# A nanobody against a bacterial sigma 54 modulation protein

The target was a bacterial sigma 54 modulation protein / S30EA ribosomal protein, or possibly one domain of it. The site lay mainly on its β-strands and nearby loops, a surface rich in charged and polar side chains.

Target sequence: MQIQVNTDDNISGRETLVARVQEDVEQGLARFAQQVTRIEVHLSDENAAKPGDSDKRCLMEARPSGQKPVAVTHMAATLPEAWAGAIKKLRALLDTQLGKLNEKKGAESIRDNDLR

Starting nanobody: QVQLVESGGGLAKPGGSLRLSCVATGTFYYIPLMGWYRQAPGKDRELVAEILIDGRTNYADSVKGRFTISRDDAKNAVYLQMSDLKSEDTAVYYCNIIATVRRGGKPVLASYWGQGTRVTVSS

All structures and effects on binding were computed, not measured. Numbering runs sequentially along each chain rather than by an antibody scheme, and residues belong to the binder unless marked as the target's. Each variant was made from the baseline, the best design up to that point.

## The CDR loops against the strands

K106Y replaced a CDR3 lysine that grazed target Q4. The predicted interface was about as good as the baseline's, and the mutation was not kept. The tyrosine only brushed target R38, apparently trading one marginal contact for another.

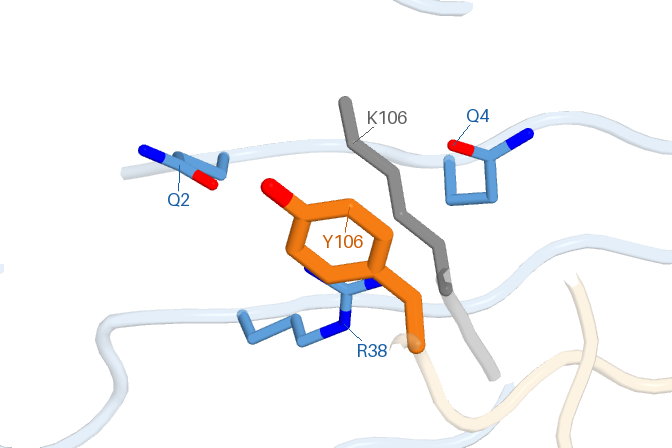
K106Y near target Q2, Q4 and R38, with the old side chain gray, the new one orange and target residues blue. Throughout, dashed lines are the polar contacts of just the one model drawn; the text follows the consensus of the predictions, so the two can differ.

T57I/T100Y changed a CDR2 threonine with no stable target contact and a CDR3 threonine that just reached target E61. The pair was expected to raise affinity and became the baseline. I57 made no lasting contact, while Y100 packed against target E40. The P107 backbone gained a hydrogen bond to target Q4, though L109 left target L59. The larger ring plausibly helped, but neither mutation was tested alone.

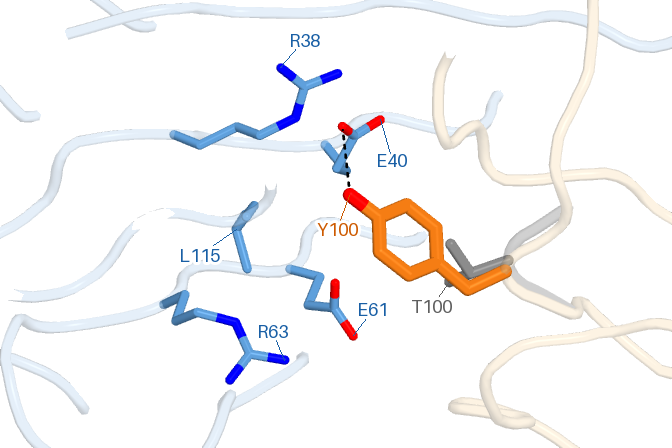
T100Y beside target R38, E40, E61 and R63.

Y30M/L33M/E50S altered three contacting residues. Y30 hydrogen-bonded to target E61 and R63, L33 lay against target R57, L59 and T73, and E50 hydrogen-bonded to target T73. The prediction was a far worse binder, and the variant was dropped. It could not be placed reliably on the target, perhaps because two hydrogen-bonding groups were lost together.

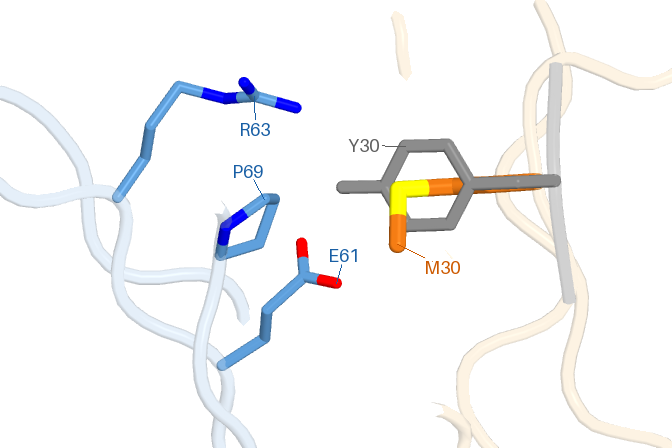
Y30M, laid onto the earlier pose, near target E61, R63 and P69.

A99P changed a CDR3 alanine that had no steady partner on the target. The modelled interface improved, and the proline stayed. P99 made no steady contact either, but L109 regained target L59 and W113 settled against target E46. Proline restricts the backbone and may have held the loop in a useful shape.

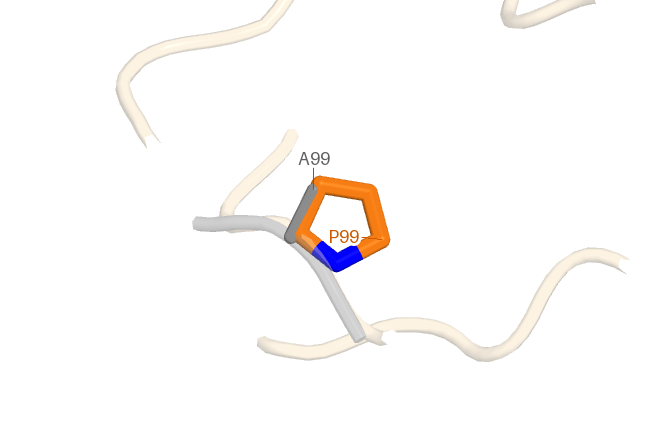
A99P, with no target residue close enough to draw.

M34S/V108T/A110Y replaced the noncontacting M34, along with V108, which skimmed target Q4 and N6, and A110, which skimmed target H42. Affinity was expected to rise, and all three were carried forward. T108 packed against target N6, Y110 made only light contact, and S34 had no steady partner. Y100 took over from Y30 in hydrogen-bonding to target R63. Threonine may have suited the neighboring amides better than valine, though its share of the gain was unknown.

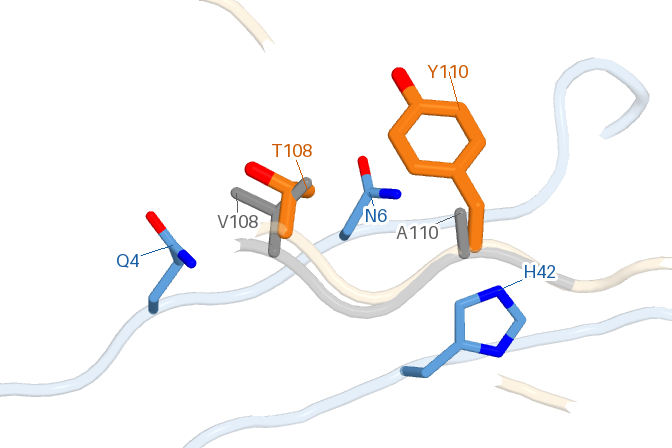
V108T and A110Y near target Q4, N6 and H42.

## CDR2 and the charged center of the site

N58V/Y100D removed a light contact with target T73 and the Y100 ring, which by then packed against target E40 and E61 and hydrogen-bonded to target E61 and R63. This was predicted to be a much poorer binder and was discarded. No dependable pose emerged. An aspartate near two glutamates would plausibly be repelled, although N58V may also have contributed.

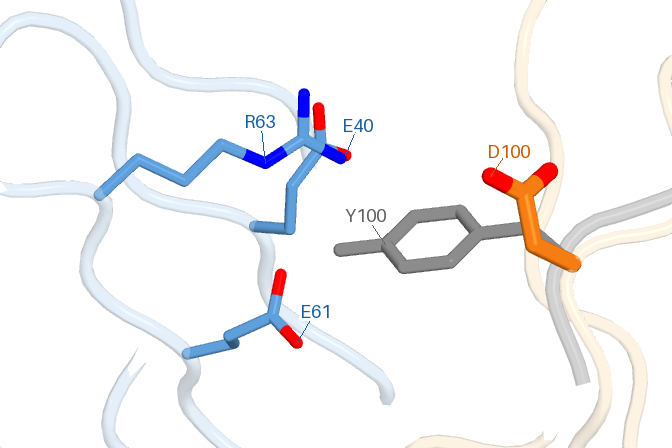
Y100D, laid onto the earlier pose, among target E40, E61 and R63.

P32G/I53V/D54L changed residues resting on target E61, P69 and V70, respectively. The computed interface fell far below the baseline, which stood. The binder shifted, with V53 against target V70 and A71, and L54 against target K68, V70 and Q97. G32 lost contact, and the hydrogen bonds from Y30 to target E61 and from Y37 to target R57 disappeared. The new packing apparently could not replace these central contacts.

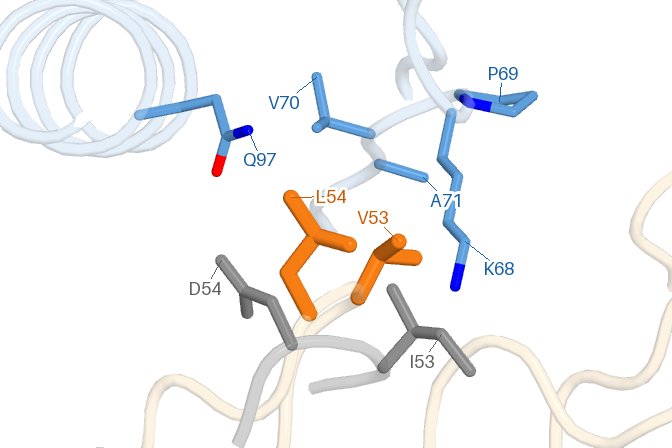
I53V and D54L near target K68, V70, A71 and Q97, with the old binder laid onto the new pose.

E50S/N96D altered hydrogen-bond partners of target T73 and R57, respectively. It was expected to lower affinity sharply and was not kept. Aspartate might seem a natural partner for arginine, but the model found no reliable pose, so contacts could not explain the result.

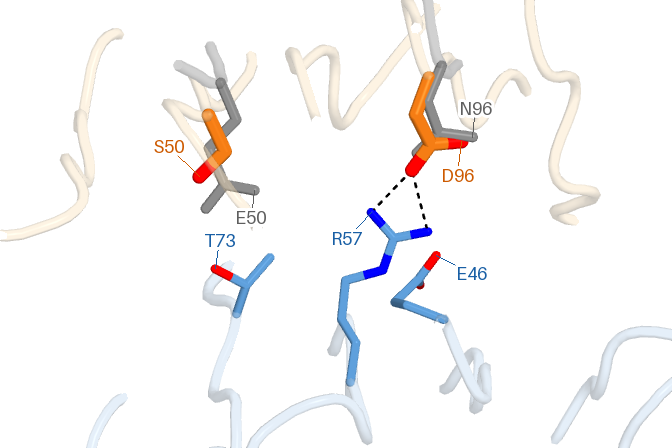
N96D and E50S near target E46, R57 and T73.

## CDR1 and its neighbors

P32L replaced only the proline lying against target E61. The prediction was a far weaker binder, so proline remained. L32 packed against target L59 and E61, but Y100 lost its packing and hydrogen bond to that glutamate and bonded to target E40 instead. The larger leucine may have crowded Y100, or CDR1 may have needed proline's rigidity.

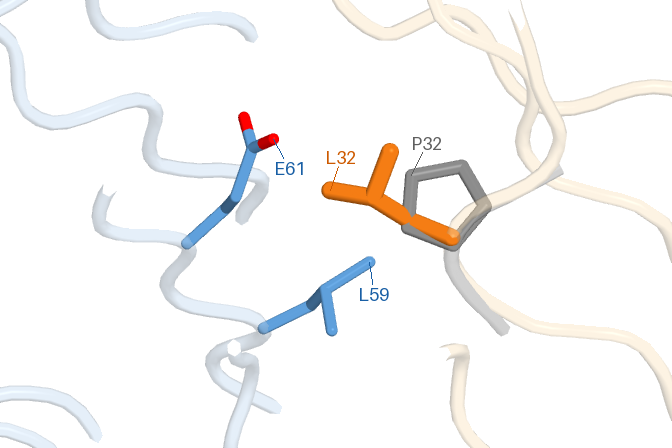
P32L beside target L59 and E61.

Y29S/I53R changed a tyrosine with no lasting contact and an isoleucine resting on target P69. The predicted interface was better, making this the new baseline. Neither new residue held a steady contact, so the benefit was probably indirect. Y37 gained packing against target E46, and hydrogen bonds formed from the R45 backbone to target N47 and from R56 to the backbone of target A71. Packing against target V70 and L93 was lost.

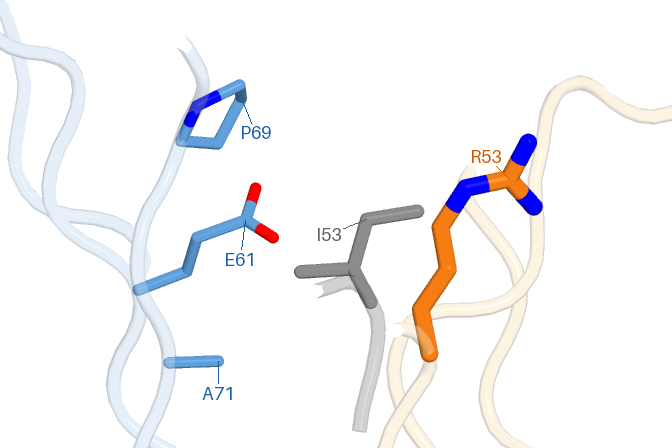
I53R near target E61, P69 and A71.

Y30N/L109T replaced a tyrosine hydrogen-bonded to target E61 and a leucine lying across target E40, H42 and L59. Expected affinity dropped steeply, and the pair was rejected. N30 lost steady contact, while T109 hydrogen-bonded to target N6 and H42 but packed only against target E40. Both side chains were probably too short to do their predecessors' work.

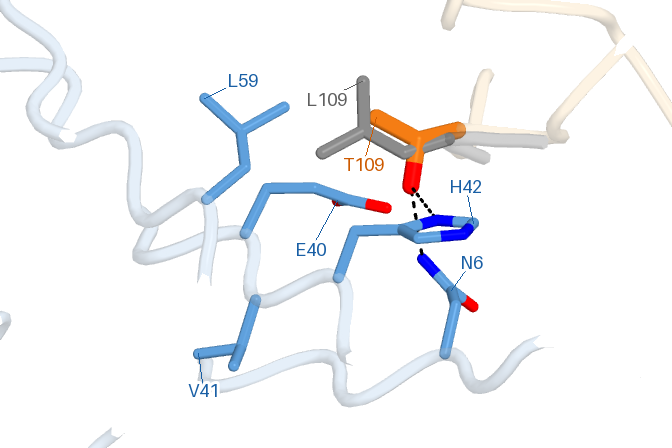
L109T among target N6, E40, H42 and L59.

## Along CDR3

Y100R/K106S/P107G changed the tyrosine spanning target E40, E61 and R63, plus two residues touching target Q4. The variant was modelled as a far worse binder and set aside. R100 formed a salt bridge with target E40 but sat close to target R38 and R63, where repulsion may have outweighed that gain. S106 and G107 contacted target R38 in place of Q4.

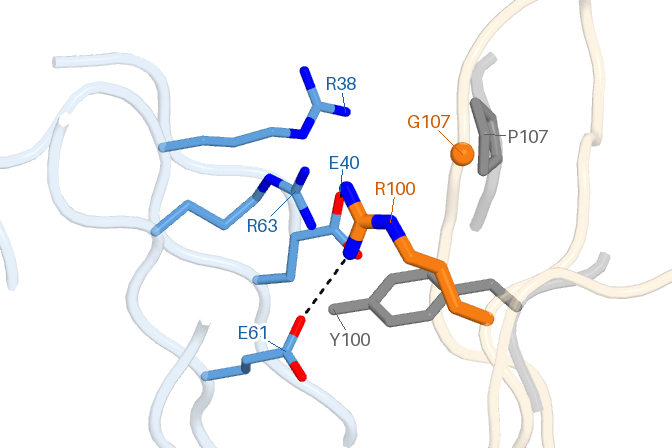
Y100R and P107G near target R38, E40, E61 and R63.

Y110A/S111K replaced two loosely engaged residues, Y110 near target N6 and H42, and S111 near target D8, H42 and R57. The computed interface roughly matched the baseline, which was retained. K111 made salt bridges with target D8 and E46, but E50 and N58 lost their hydrogen bonds to target T73. Gains and losses may have cancelled.

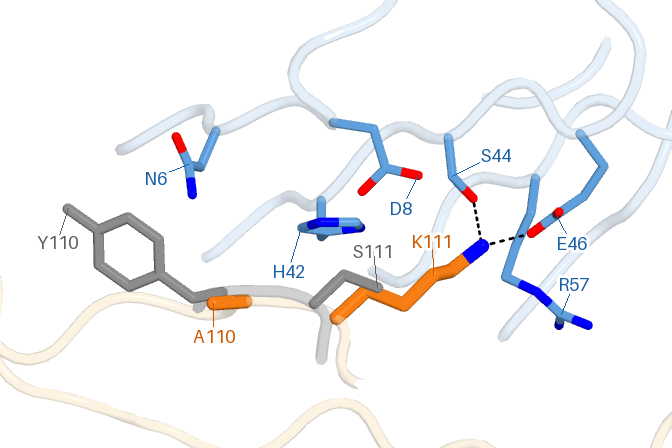
S111K and Y110A near target D8, H42, S44 and E46.

R56K/I98M/Y100W changed the arginine bonded to the backbone of target A71, the isoleucine against target H42 and L59, and the tyrosine bonded to target E61 and R63. A large loss of affinity was expected, and none was kept. Each mutation preserved its broad chemical class, yet no trustworthy pose was found, suggesting that exact shape mattered at one or more of these positions.

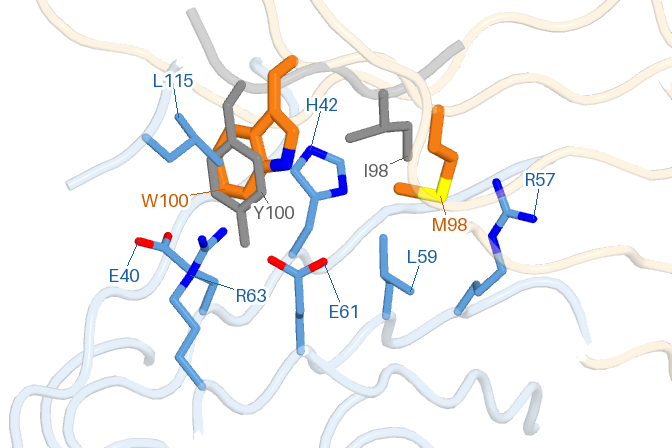
Y100W and I98M among target E40, H42, L59, E61 and R63.

## Hydroxyl groups facing the strands

Y30F removed just the hydroxyl from a tyrosine that packed against target E61 and hydrogen-bonded to it. The prediction was a much weaker binder, and tyrosine stayed. F30 held no steady contact, and a new salt bridge from R53 to target E61 did not compensate. The hydroxyl probably anchored the ring to the carboxylate.

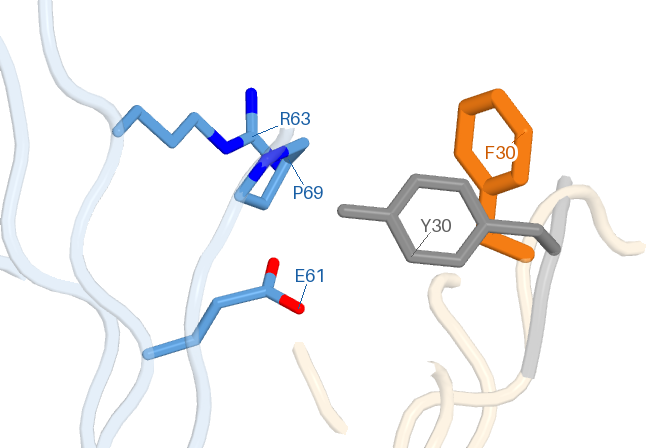
Y30F near target E61, R63 and P69.

P32L/T108V changed the proline, by then only brushing target L59 and E61, and a threonine that hydrogen-bonded to target Q4 and packed against target Q4 and N6. The modelled interface was far worse, leaving the baseline unchanged. No reliable pose emerged. P32L alone had already been very unfavorable, so the cost of T108V remained uncertain.

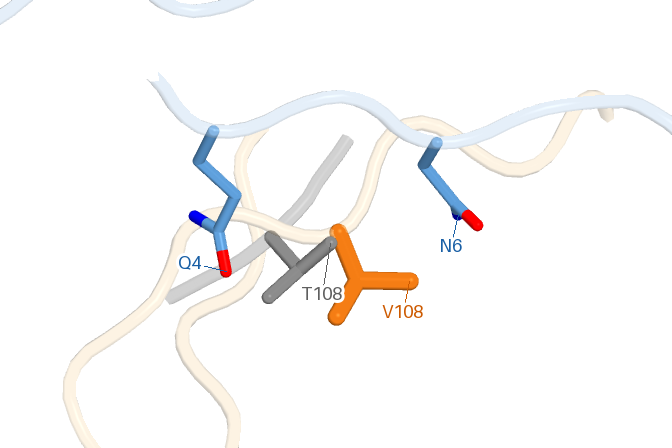
T108V, laid onto the earlier pose, beside target Q4 and N6.

Y100H put a smaller ring in place of the tyrosine contacting target E40, E61 and R63. It was expected to lower affinity and was not adopted. Histidine kept the hydrogen bonds to target E61 and R63 but no longer packed against E61, suggesting that tyrosine's size also counted.

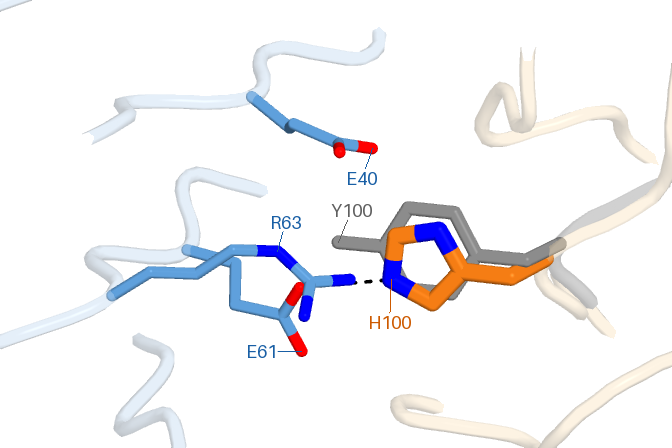
Y100H among target E40, E61 and R63.

## The interface as a whole

The best design carried Y29S/M34S/I53R/T57I/A99P/T100Y/V108T/A110Y. Its interface was confidently modelled, and it was predicted to bind far better than the starting nanobody.

Final sequence: QVQLVESGGGLAKPGGSLRLSCVATGTFSYIPLSGWYRQAPGKDRELVAEILRDGRINYADSVKGRFTISRDDAKNAVYLQMSDLKSEDTAVYYCNIIPYVRRGGKPTLYSYWGQGTRVTVSS

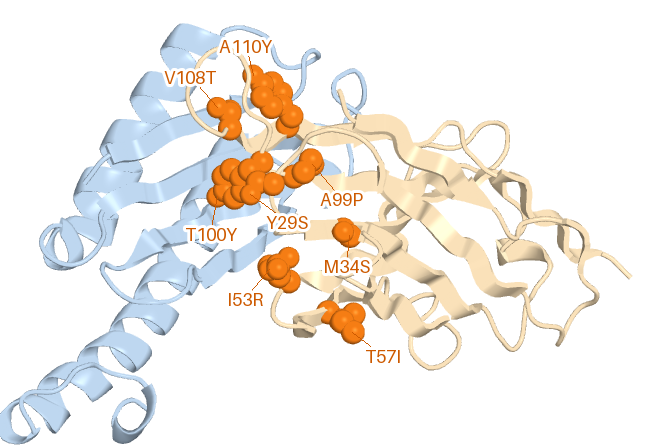
The final complex, with the target pale blue, the binder pale orange and side chains that differ from the start as orange spheres.

The predictions most clearly favored tyrosines at binder positions 30 and 100, combining ring packing with hydrogen bonds around target E61, and prolines at 32 and 99, probably for loop shape. With less direct evidence, they favored hydrophobic L33, I98 and L109 around target L59, polar T108 against target Q4 and N6, and the hydrogen bonds from Y37, E50 and N96 toward target R57 and T73.

They argued against removing the hydroxyl at 30, placing leucine at 32 or shrinking the ring at 100. A charge of either sign at 100, serine at 50 and threonine at 109 also appeared only in unfavorable variants, though always alongside other mutations. New contacts brought no predicted gain when Y30 or Y100 lost its hold on target E61.